The target was a rhodanese domain-containing protein from Diptera.

Target sequence: MVTENIHIPVIRENSINAGSNDVIDLTKFVTYEEIKELPSYPAKMLIDVREPKELEETGRIPTSINIPLKQVAEKLSLDFSSDNFKTLFQREKPTVDTEIIFYCKIGARSQSATDLCYKLGYKNVKNYKGSWMEWAEKEGLKK

Starting nanobody, numbered sequentially like the target: EVQLVESGGGVVQPGGSLRLSCVASRITISTLIIAWYRQTPGNQRDWLATITDNGMTSYADSVKGRFTVSRDNAKNTVYLQMNSLRPEDTALYYCRDLITRYWGQGTLVTVSS

Predicted starting complex, target first:
Amino acid sequence: MVTENIHIPVIRENSINAGSNDVIDLTKFVTYEEIKELPSYPAKMLIDVREPKELEETGRIPTSINIPLKQVAEKLSLDFSSDNFKTLFQREKPTVDTEIIFYCKIGARSQSATDLCYKLGYKNVKNYKGSWMEWAEKEGLKK
Amino acid sequence: EVQLVESGGGVVQPGGSLRLSCVASRITISTLIIAWYRQTPGNQRDWLATITDNGMTSYADSVKGRFTVSRDNAKNTVYLQMNSLRPEDTALYYCRDLITRYWGQGTLVTVSS
């Protein structure tokens, strides 16, 4: 079967662009409400790019796996072994079409991860800009 | 076509140092994400270190504190500085661009007493 899978990278978003500091479409932001619904969408992948000590101190957002920012390029490289990925993270390695959402503490490291992940060939990458600080506030958790 | 060429391998005694080079042609190295790997006979290539296009570095636990990756944009080169070398560091060393997925040809490092 031949499928047409055209992901045209756009310098500017094809939809409404408010002239903000937004970068390319691939850095679209995700809302708290979308993150809250992730348990219903097992095909989406939420990645916490904080250091493990931060997760030990605060917890993490449900469904997330932890890939510290410095490891993102290596762990999400298209050549990184799918078997090793499953062993490390207990999740199937994402494909280039998987919706991947990054978060960190305040949204800055996750923006860097979003940019890196796009450069690695992933086509559907988003930043939860509110990140842990917003999640913790709305969930009544330790920040 | 983009090419990466490793050099700087050789024979060194335990505790010694070597600096490997990864020189890029036909592309500016600061636009790449360069990773170093090593391979012993009969084994898969092991990741050692990465330097991203914006200069962020990371290291495998087995080499952290002993190896340092750096970039010299004027020479279009990424370096791997290897200190406190051990016999188990004996391997063929490769650089690879994680964006374009080009490999170098490898440079041999032998650490023997």
């Amino acid at each position: 079967m031949v499928t047409e899978n055209i992901h045209i990278p756009v310098i500017r978003e094809n939809s409404i662009n408010a002239g903000s500091n937004d970068v390319i479409d691939l850095t679209k932001f995700v809302t708290y409400e979308e993150i809250k619904e992730l348990p219903s969408y097992p095909a989406k992948m939420l990645i916490d790019v904080r250091e493990p000590k931060e997760l030990e101190e605060t917890g993490r957002i449900p469904t997330s796996i932890n890939i510290p920012l410095k490891q993102v390029a290596e762990k999400l490289s298209l050549d990184f072994s799918s078997d090793n990925f499953k062993t490390l993270f207990q999740r199937e390695k994402p494909t280039v079409d998987t919706e991947i959402i990054f978060y960190c503490k305040i949204g800055a490291r996750s923006q860097s991860a979003t940019d890196l992940c796009y450069k690695l060939g992933y086509k559907n990458v988003k930043n939860y800009k509110g990140s842990w600080m917003e999640w913790a506030e709305k969930e009544g958790l330790k920040k | 076509e983009v090419q990466l060429v490793e050099s700087g391998g050789g024979v060194v005694q335990p505790g010694g140092s070597l600096r490997l080079s990864c020189v890029a042609s036909r592309i500016t190295i600061s636009t790449l994400i360069i990773a170093w790997y090593r391979q012993t006979p009969g084994n898969q290539r092991d990741w050692l270190a990465t330097i991203t296009d914006n200069g962020m570095t990371s290291y495998a636990d087995s080499v952290k504190g002993r190896f340092t990756v750096s970039r010299d944009n004027a020479k279009n080169t990424v370096y791997l500085q290897m200190n406190s070398l051990r016999p188990e560091d004996t391997a063929l060393y490769y650089c690879r661009d994680l964006i374009t997925r080009y490999w170098g040809q490898g440079t041999l490092v032998t650490v023997s007493s």

All structures were computed, and every binding outcome was a prediction drawn from their interfaces rather than a measurement.

## Mutant 1: M56L, R96L

Binder M56, in CDR2, rested against target L69 and K70, while R96, in CDR3, formed a salt bridge with target D79. Swapping in M56L and R96L was predicted to leave a far weaker binder. No reliable complex emerged. Leucine cannot pair with aspartate, but either swap could have been responsible.

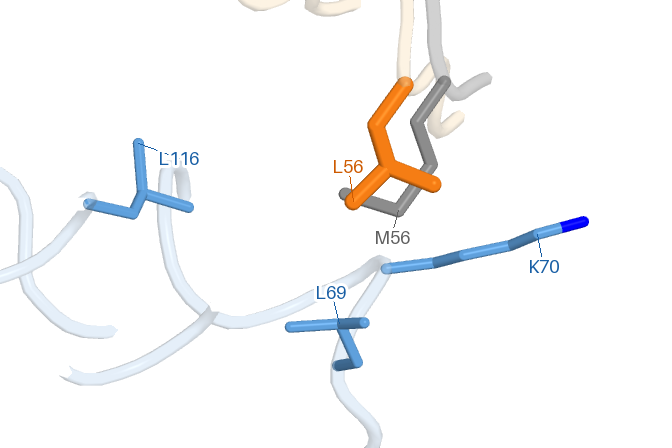
M56L near target L69, K70 and L116, with the old side chain gray, the new one orange and target residues blue. The close-ups each come from a single predicted structure, whose polar contacts are dashed; some don't hold up in repeat predictions, and the text doesn't count them.

## Mutant 2: M56I, S58G

Binder M56 was replaced again, along with S58, which touched target K70 and hydrogen-bonded to its backbone. Against the incumbent, still the starting design, the pair likely won on binding and was carried forward. I56 kept the contacts with L69 and K70, while G58 only grazed K70. The hydrogen bond thus seemed dispensable, and the more rigid isoleucine may have suited this patch, though neither swap was tested alone.

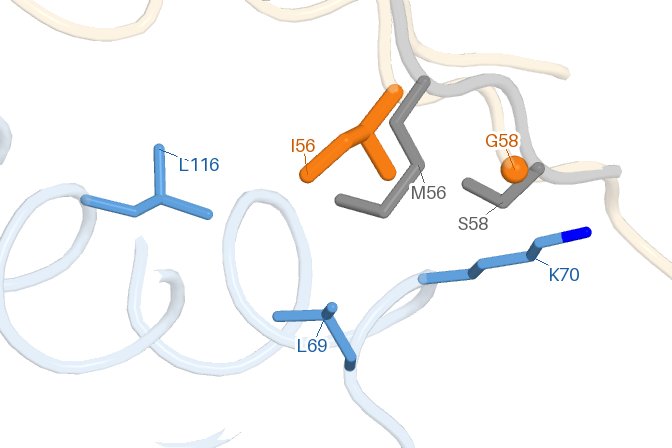
M56I and S58G near target L69, K70 and L116.

## Mutant 3: G58P, R101F

Binder G58 brushed target K70, and R101, in CDR3, lay against target L78. It seemed that G58P with R101F left predicted affinity much lower. The binder could not be placed with confidence. Proline may have strained the backbone, or phenylalanine may have been a poor substitute for a flexible, charged side chain.

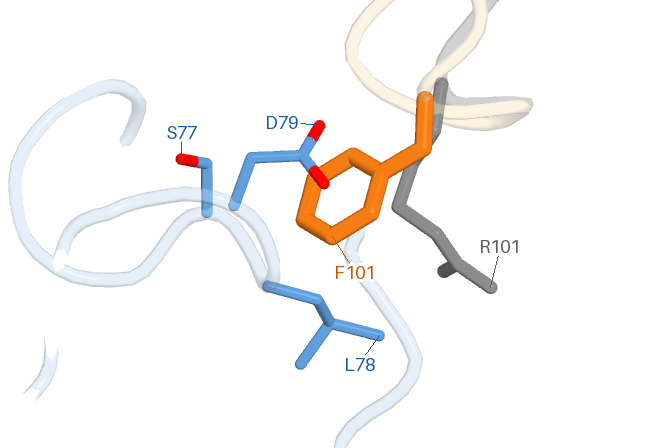
R101F, overlaid on the incumbent's pose, near target S77, L78 and D79.

## Mutant 4: R96H

Binder R96 formed a salt bridge with target D79. The R96H mutant's predicted affinity rose above the incumbent's, and the swap was kept. H96 hydrogen-bonded to D79, and binder R101 now made a salt bridge there. A compact polar residue perhaps let the two side chains share the aspartate more comfortably.

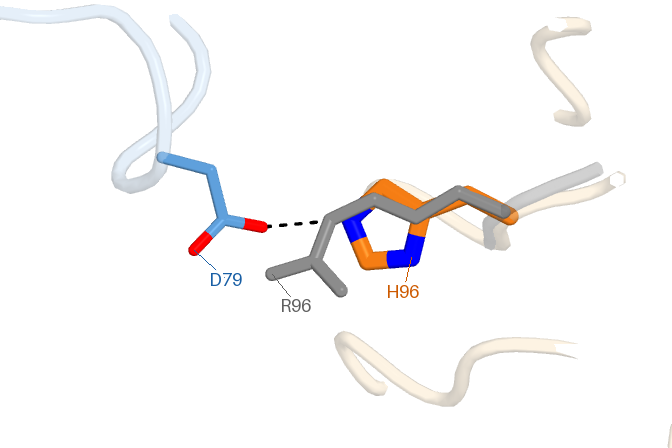
R96H beside target D79.

## Mutant 5: T52L, L98R, R101D

Binder T52 touched target L116, L98 sat against A73 and S77, and R101 engaged L78 and D79. In summary, the three swaps were a large predicted setback. No dependable pose was found. An aspartate facing D79 would plausibly be repelled, although the other swaps also disturbed existing contacts.

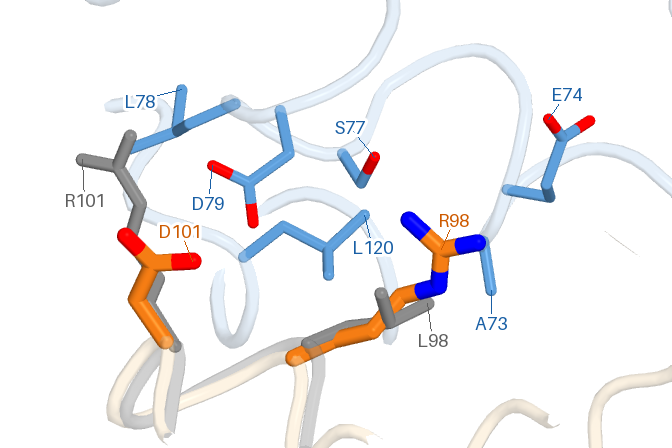
L98R and R101D, overlaid on the incumbent's pose, near target A73, S77, L78 and D79.

## Mutant 6: N54S, T57L, T100N

Binder N54 and T100 had no consistent target partner, and T57 only skimmed target K70. When introduced together, the swaps improved predicted binding, and this mutant became the incumbent. S54 lightly touched target E13, L57 still skimmed K70, and N100 remained unengaged. These faint contacts did not explain the gain.

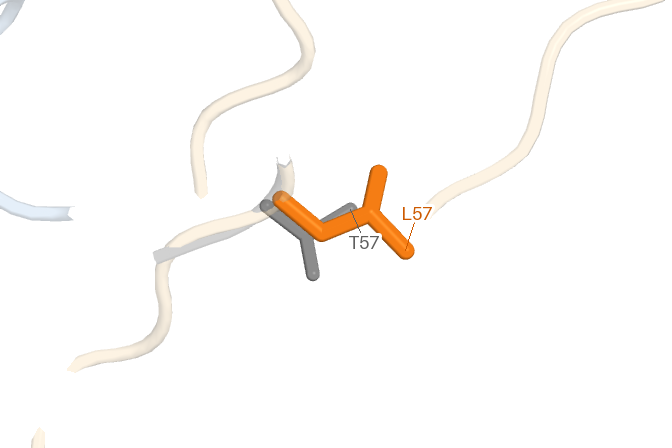
T57L, with no target residue close enough to be drawn.

## Mutant 7: L98E

Binder L98 lay against target A73 and S77. Swapping in L98E was expected to leave a much weaker binder. The nanobody adopted a different pose, in which E98 made a salt bridge and a backbone hydrogen bond with target K75 but sat near the like charge of E74. The original site probably favored a nonpolar side chain, and the new bonds did not compensate.

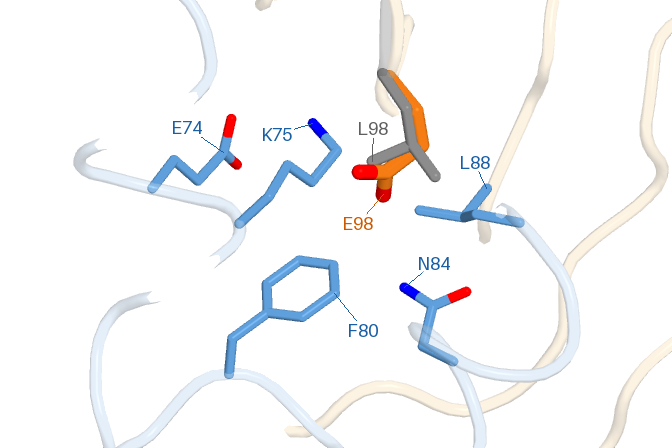
L98E near target E74 and K75, with the incumbent overlaid on the mutant's pose.

## Mutant 8: L98E, I99V, R101F

Binder L98 touched target A73 and S77, I99 leaned on K119, and R101 engaged L78 and D79. Against the incumbent, this combination likely lost on binding by a wide margin. The pose again differed. E98 paired with target K75, close to E74 and L88, V99 made a backbone hydrogen bond with Q71, and F101 met K70, Q71 and E74. L98E alone had displaced the binder, so the added swaps apparently failed to rescue it.

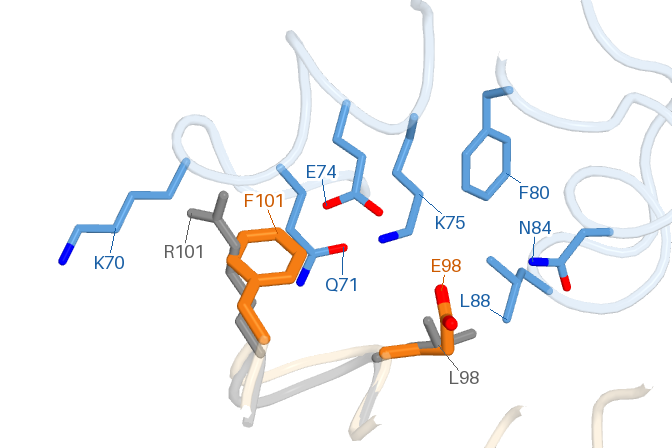
L98E and R101F near target K70, Q71, E74 and K75, with the incumbent overlaid on the mutant's pose.

## Mutant 9: I33P, L57Y

Binder I33, in CDR1, lightly touched target A73, L116 and L120, and L57 grazed K70. Together, I33P and L57Y appeared to leave predicted affinity far lower. The complex became too uncertain to interpret. With so little direct contact at stake, proline may have distorted the binder, though tyrosine's bulk could also have mattered.

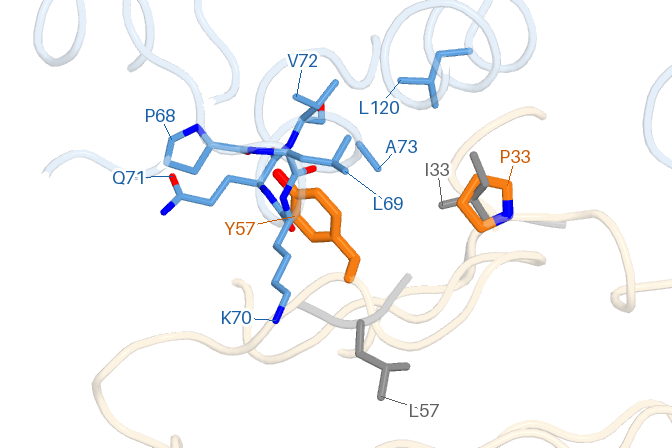
L57Y and I33P, overlaid on the incumbent's pose, near target K70, A73 and L120.

## Mutant 10: D53Y, R101L

Binder D53 formed a salt bridge with target K119, while R101 formed one with D79 and touched L78. The double mutant's predicted affinity sank far below the incumbent's. No trustworthy binding mode remained. Removing both charge pairs at once was a plausible cause.

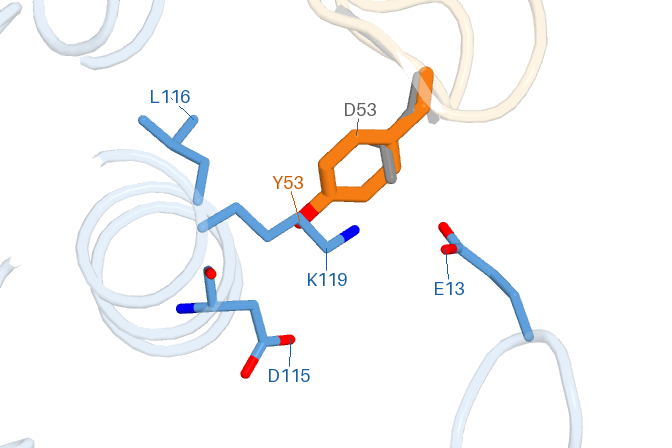
D53Y, overlaid on the incumbent's pose, near target D115, L116 and K119.

## Mutant 11: T52Q, R101D

Binder T52 rested on target L116, and R101 engaged L78 and D79. The predicted verdict on T52Q with R101D was a major setback. The binder had no well-defined placement. As in mutant 5, charge reversal beside D79 coincided with a larger residue at 52, so their effects could not be separated.

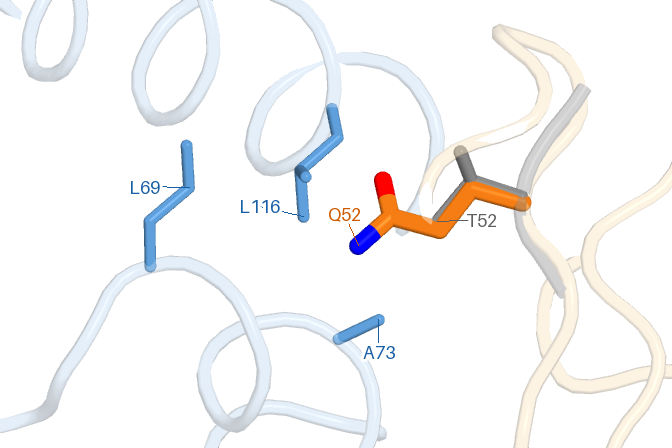
T52Q, overlaid on the incumbent's pose, near target L69, A73 and L116.

## Mutant 12: I33W, I99Q

Binder I33 brushed target A73, L116 and L120, and I99 lay against K119. In this binder, I33W and I99Q severely impaired predicted binding. Their contacts could not be reliably modelled. Tryptophan may have crowded the interface, while glutamine gave up nonpolar surface beside the lysine's hydrocarbon stem.

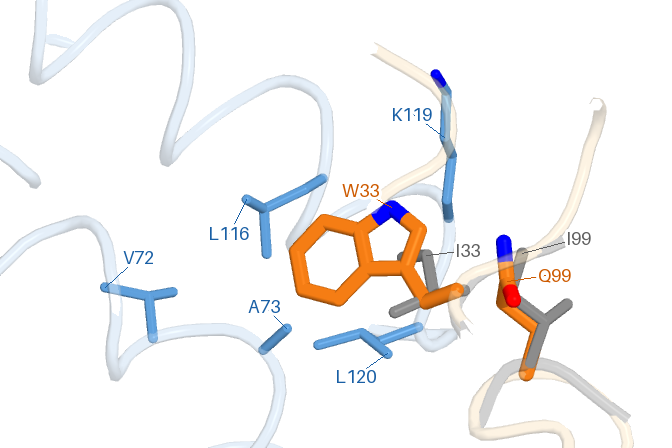
I33W and I99Q, overlaid on the incumbent's pose, near target A73, L116, K119 and L120.

## Mutant 13: T50R, H96Y, R101T

Binder T50, in CDR2, grazed target A73 and E74. H96 hydrogen-bonded to target D79, and R101 engaged both D79 and L78. Making all three swaps was predicted to leave a far weaker binder. No convincing complex formed. Replacing both partners of D79 may have been costly, as may fitting arginine into threonine's space.

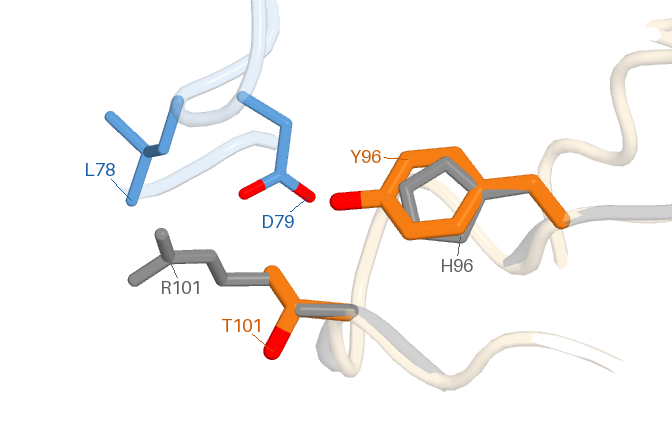
R101T and H96Y, overlaid on the incumbent's pose, near target L78 and D79.

## Mutant 14: T50I, I99V

Binder T50 made slight contact with target A73 and E74, and I99 rested on K119. Against the incumbent, the pair likely lost on binding. I50 pressed more fully against A73 and E74, and V99 still reached K119. Nonpolar bulk beside a glutamate, or the shorter valine, may have cost something, but the contacts did not settle which.

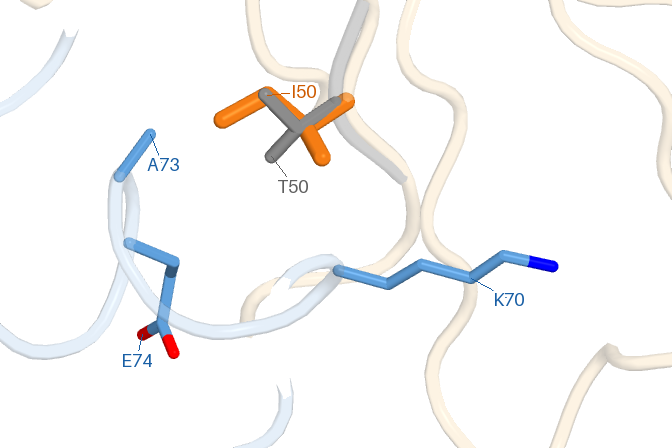
T50I near target K70, A73 and E74.

## Mutant 15: I99Q

Binder I99 lay against target K119. On its own, I99Q seemed to leave predicted affinity much lower. The pose shifted, and Q99 found no lasting partner. This suggested that nonpolar contact with the lysine's stem helped seat CDR3, and that this swap could have accounted for much of mutant 12's loss.

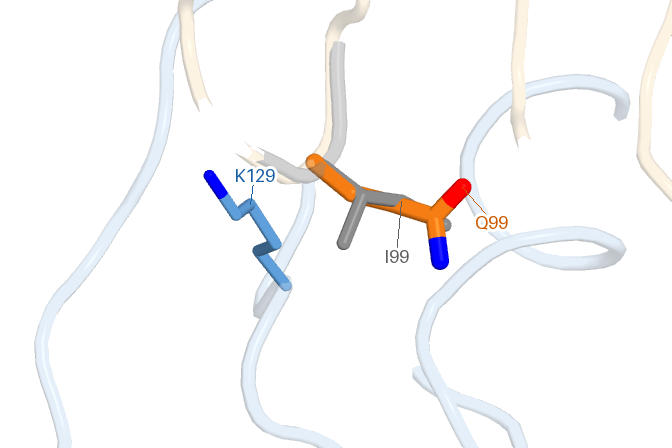
I99Q near target K129, with the incumbent overlaid on the mutant's pose.

## Mutant 16: I56S, L57A, I99V

Binder I56 touched target L69 and K70, L57 skimmed K70, and I99 leaned on K119. The triple mutant's predicted affinity fell well below the incumbent's. S56 lost steady contact, A57 still skimmed K70, and V99 scarcely reached K119. Shrinking three side chains probably removed too much nonpolar contact.

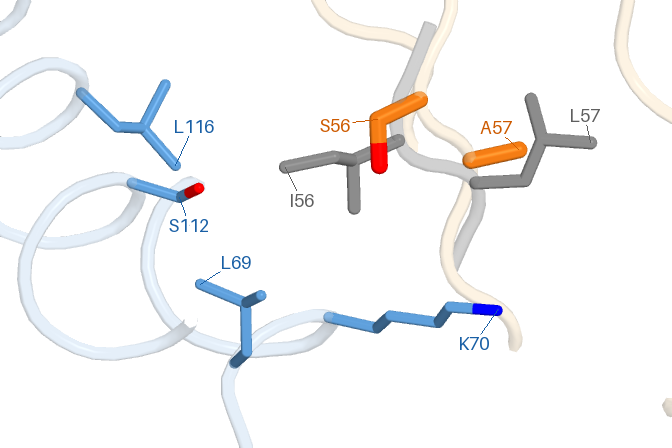
I56S and L57A near target L69, K70, S112 and L116.

## The final design

Mutant 6 was the best overall, carrying N54S, M56I, T57L, S58G, R96H and T100N. It had a confidently modelled interface and was predicted to bind far better than the starting nanobody.

Final sequence: EVQLVESGGGVVQPGGSLRLSCVASRITISTLIIAWYRQTPGNQRDWLATITDSGILGYADSVKGRFTVSRDNAKNTVYLQMNSLRPEDTALYYCHDLINRYWGQGTLVTVSS

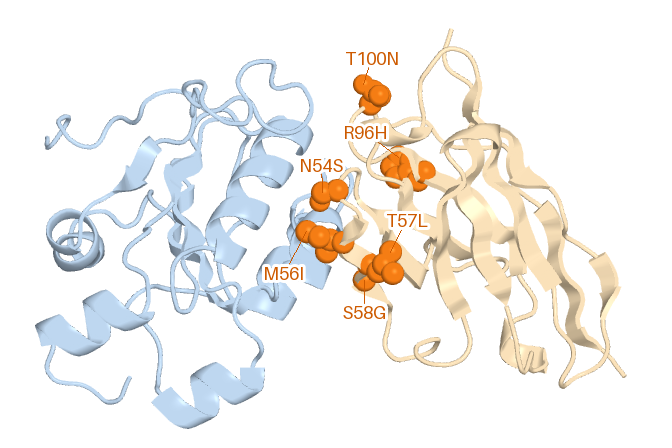
The final complex, with the target pale blue, the binder pale orange and side chains that differ from the start as orange spheres.

The predictions favored nonpolar contacts supported by complementary charges. Binder L98 against target A73 and S77, and I99 against K119, had the clearest support, since a charged swap at 98 or a polar one at 99 was enough to disturb the pose. Binder I56 covered target L69 and K70, T52 met L116, and framework W47, never varied, rested on E74.

At target D79, the predictions preferred histidine to arginine at binder position 96, alongside R101. They also favored keeping binder D53 opposite target K119. Every mutant that replaced D53 or R101 fared far worse, though always with other swaps present. On similarly mixed evidence, they argued against proline at binder positions 33 and 58, bulkier residues at 33, 50 and 52, and shrinking the nonpolar side chains at 56 and 99.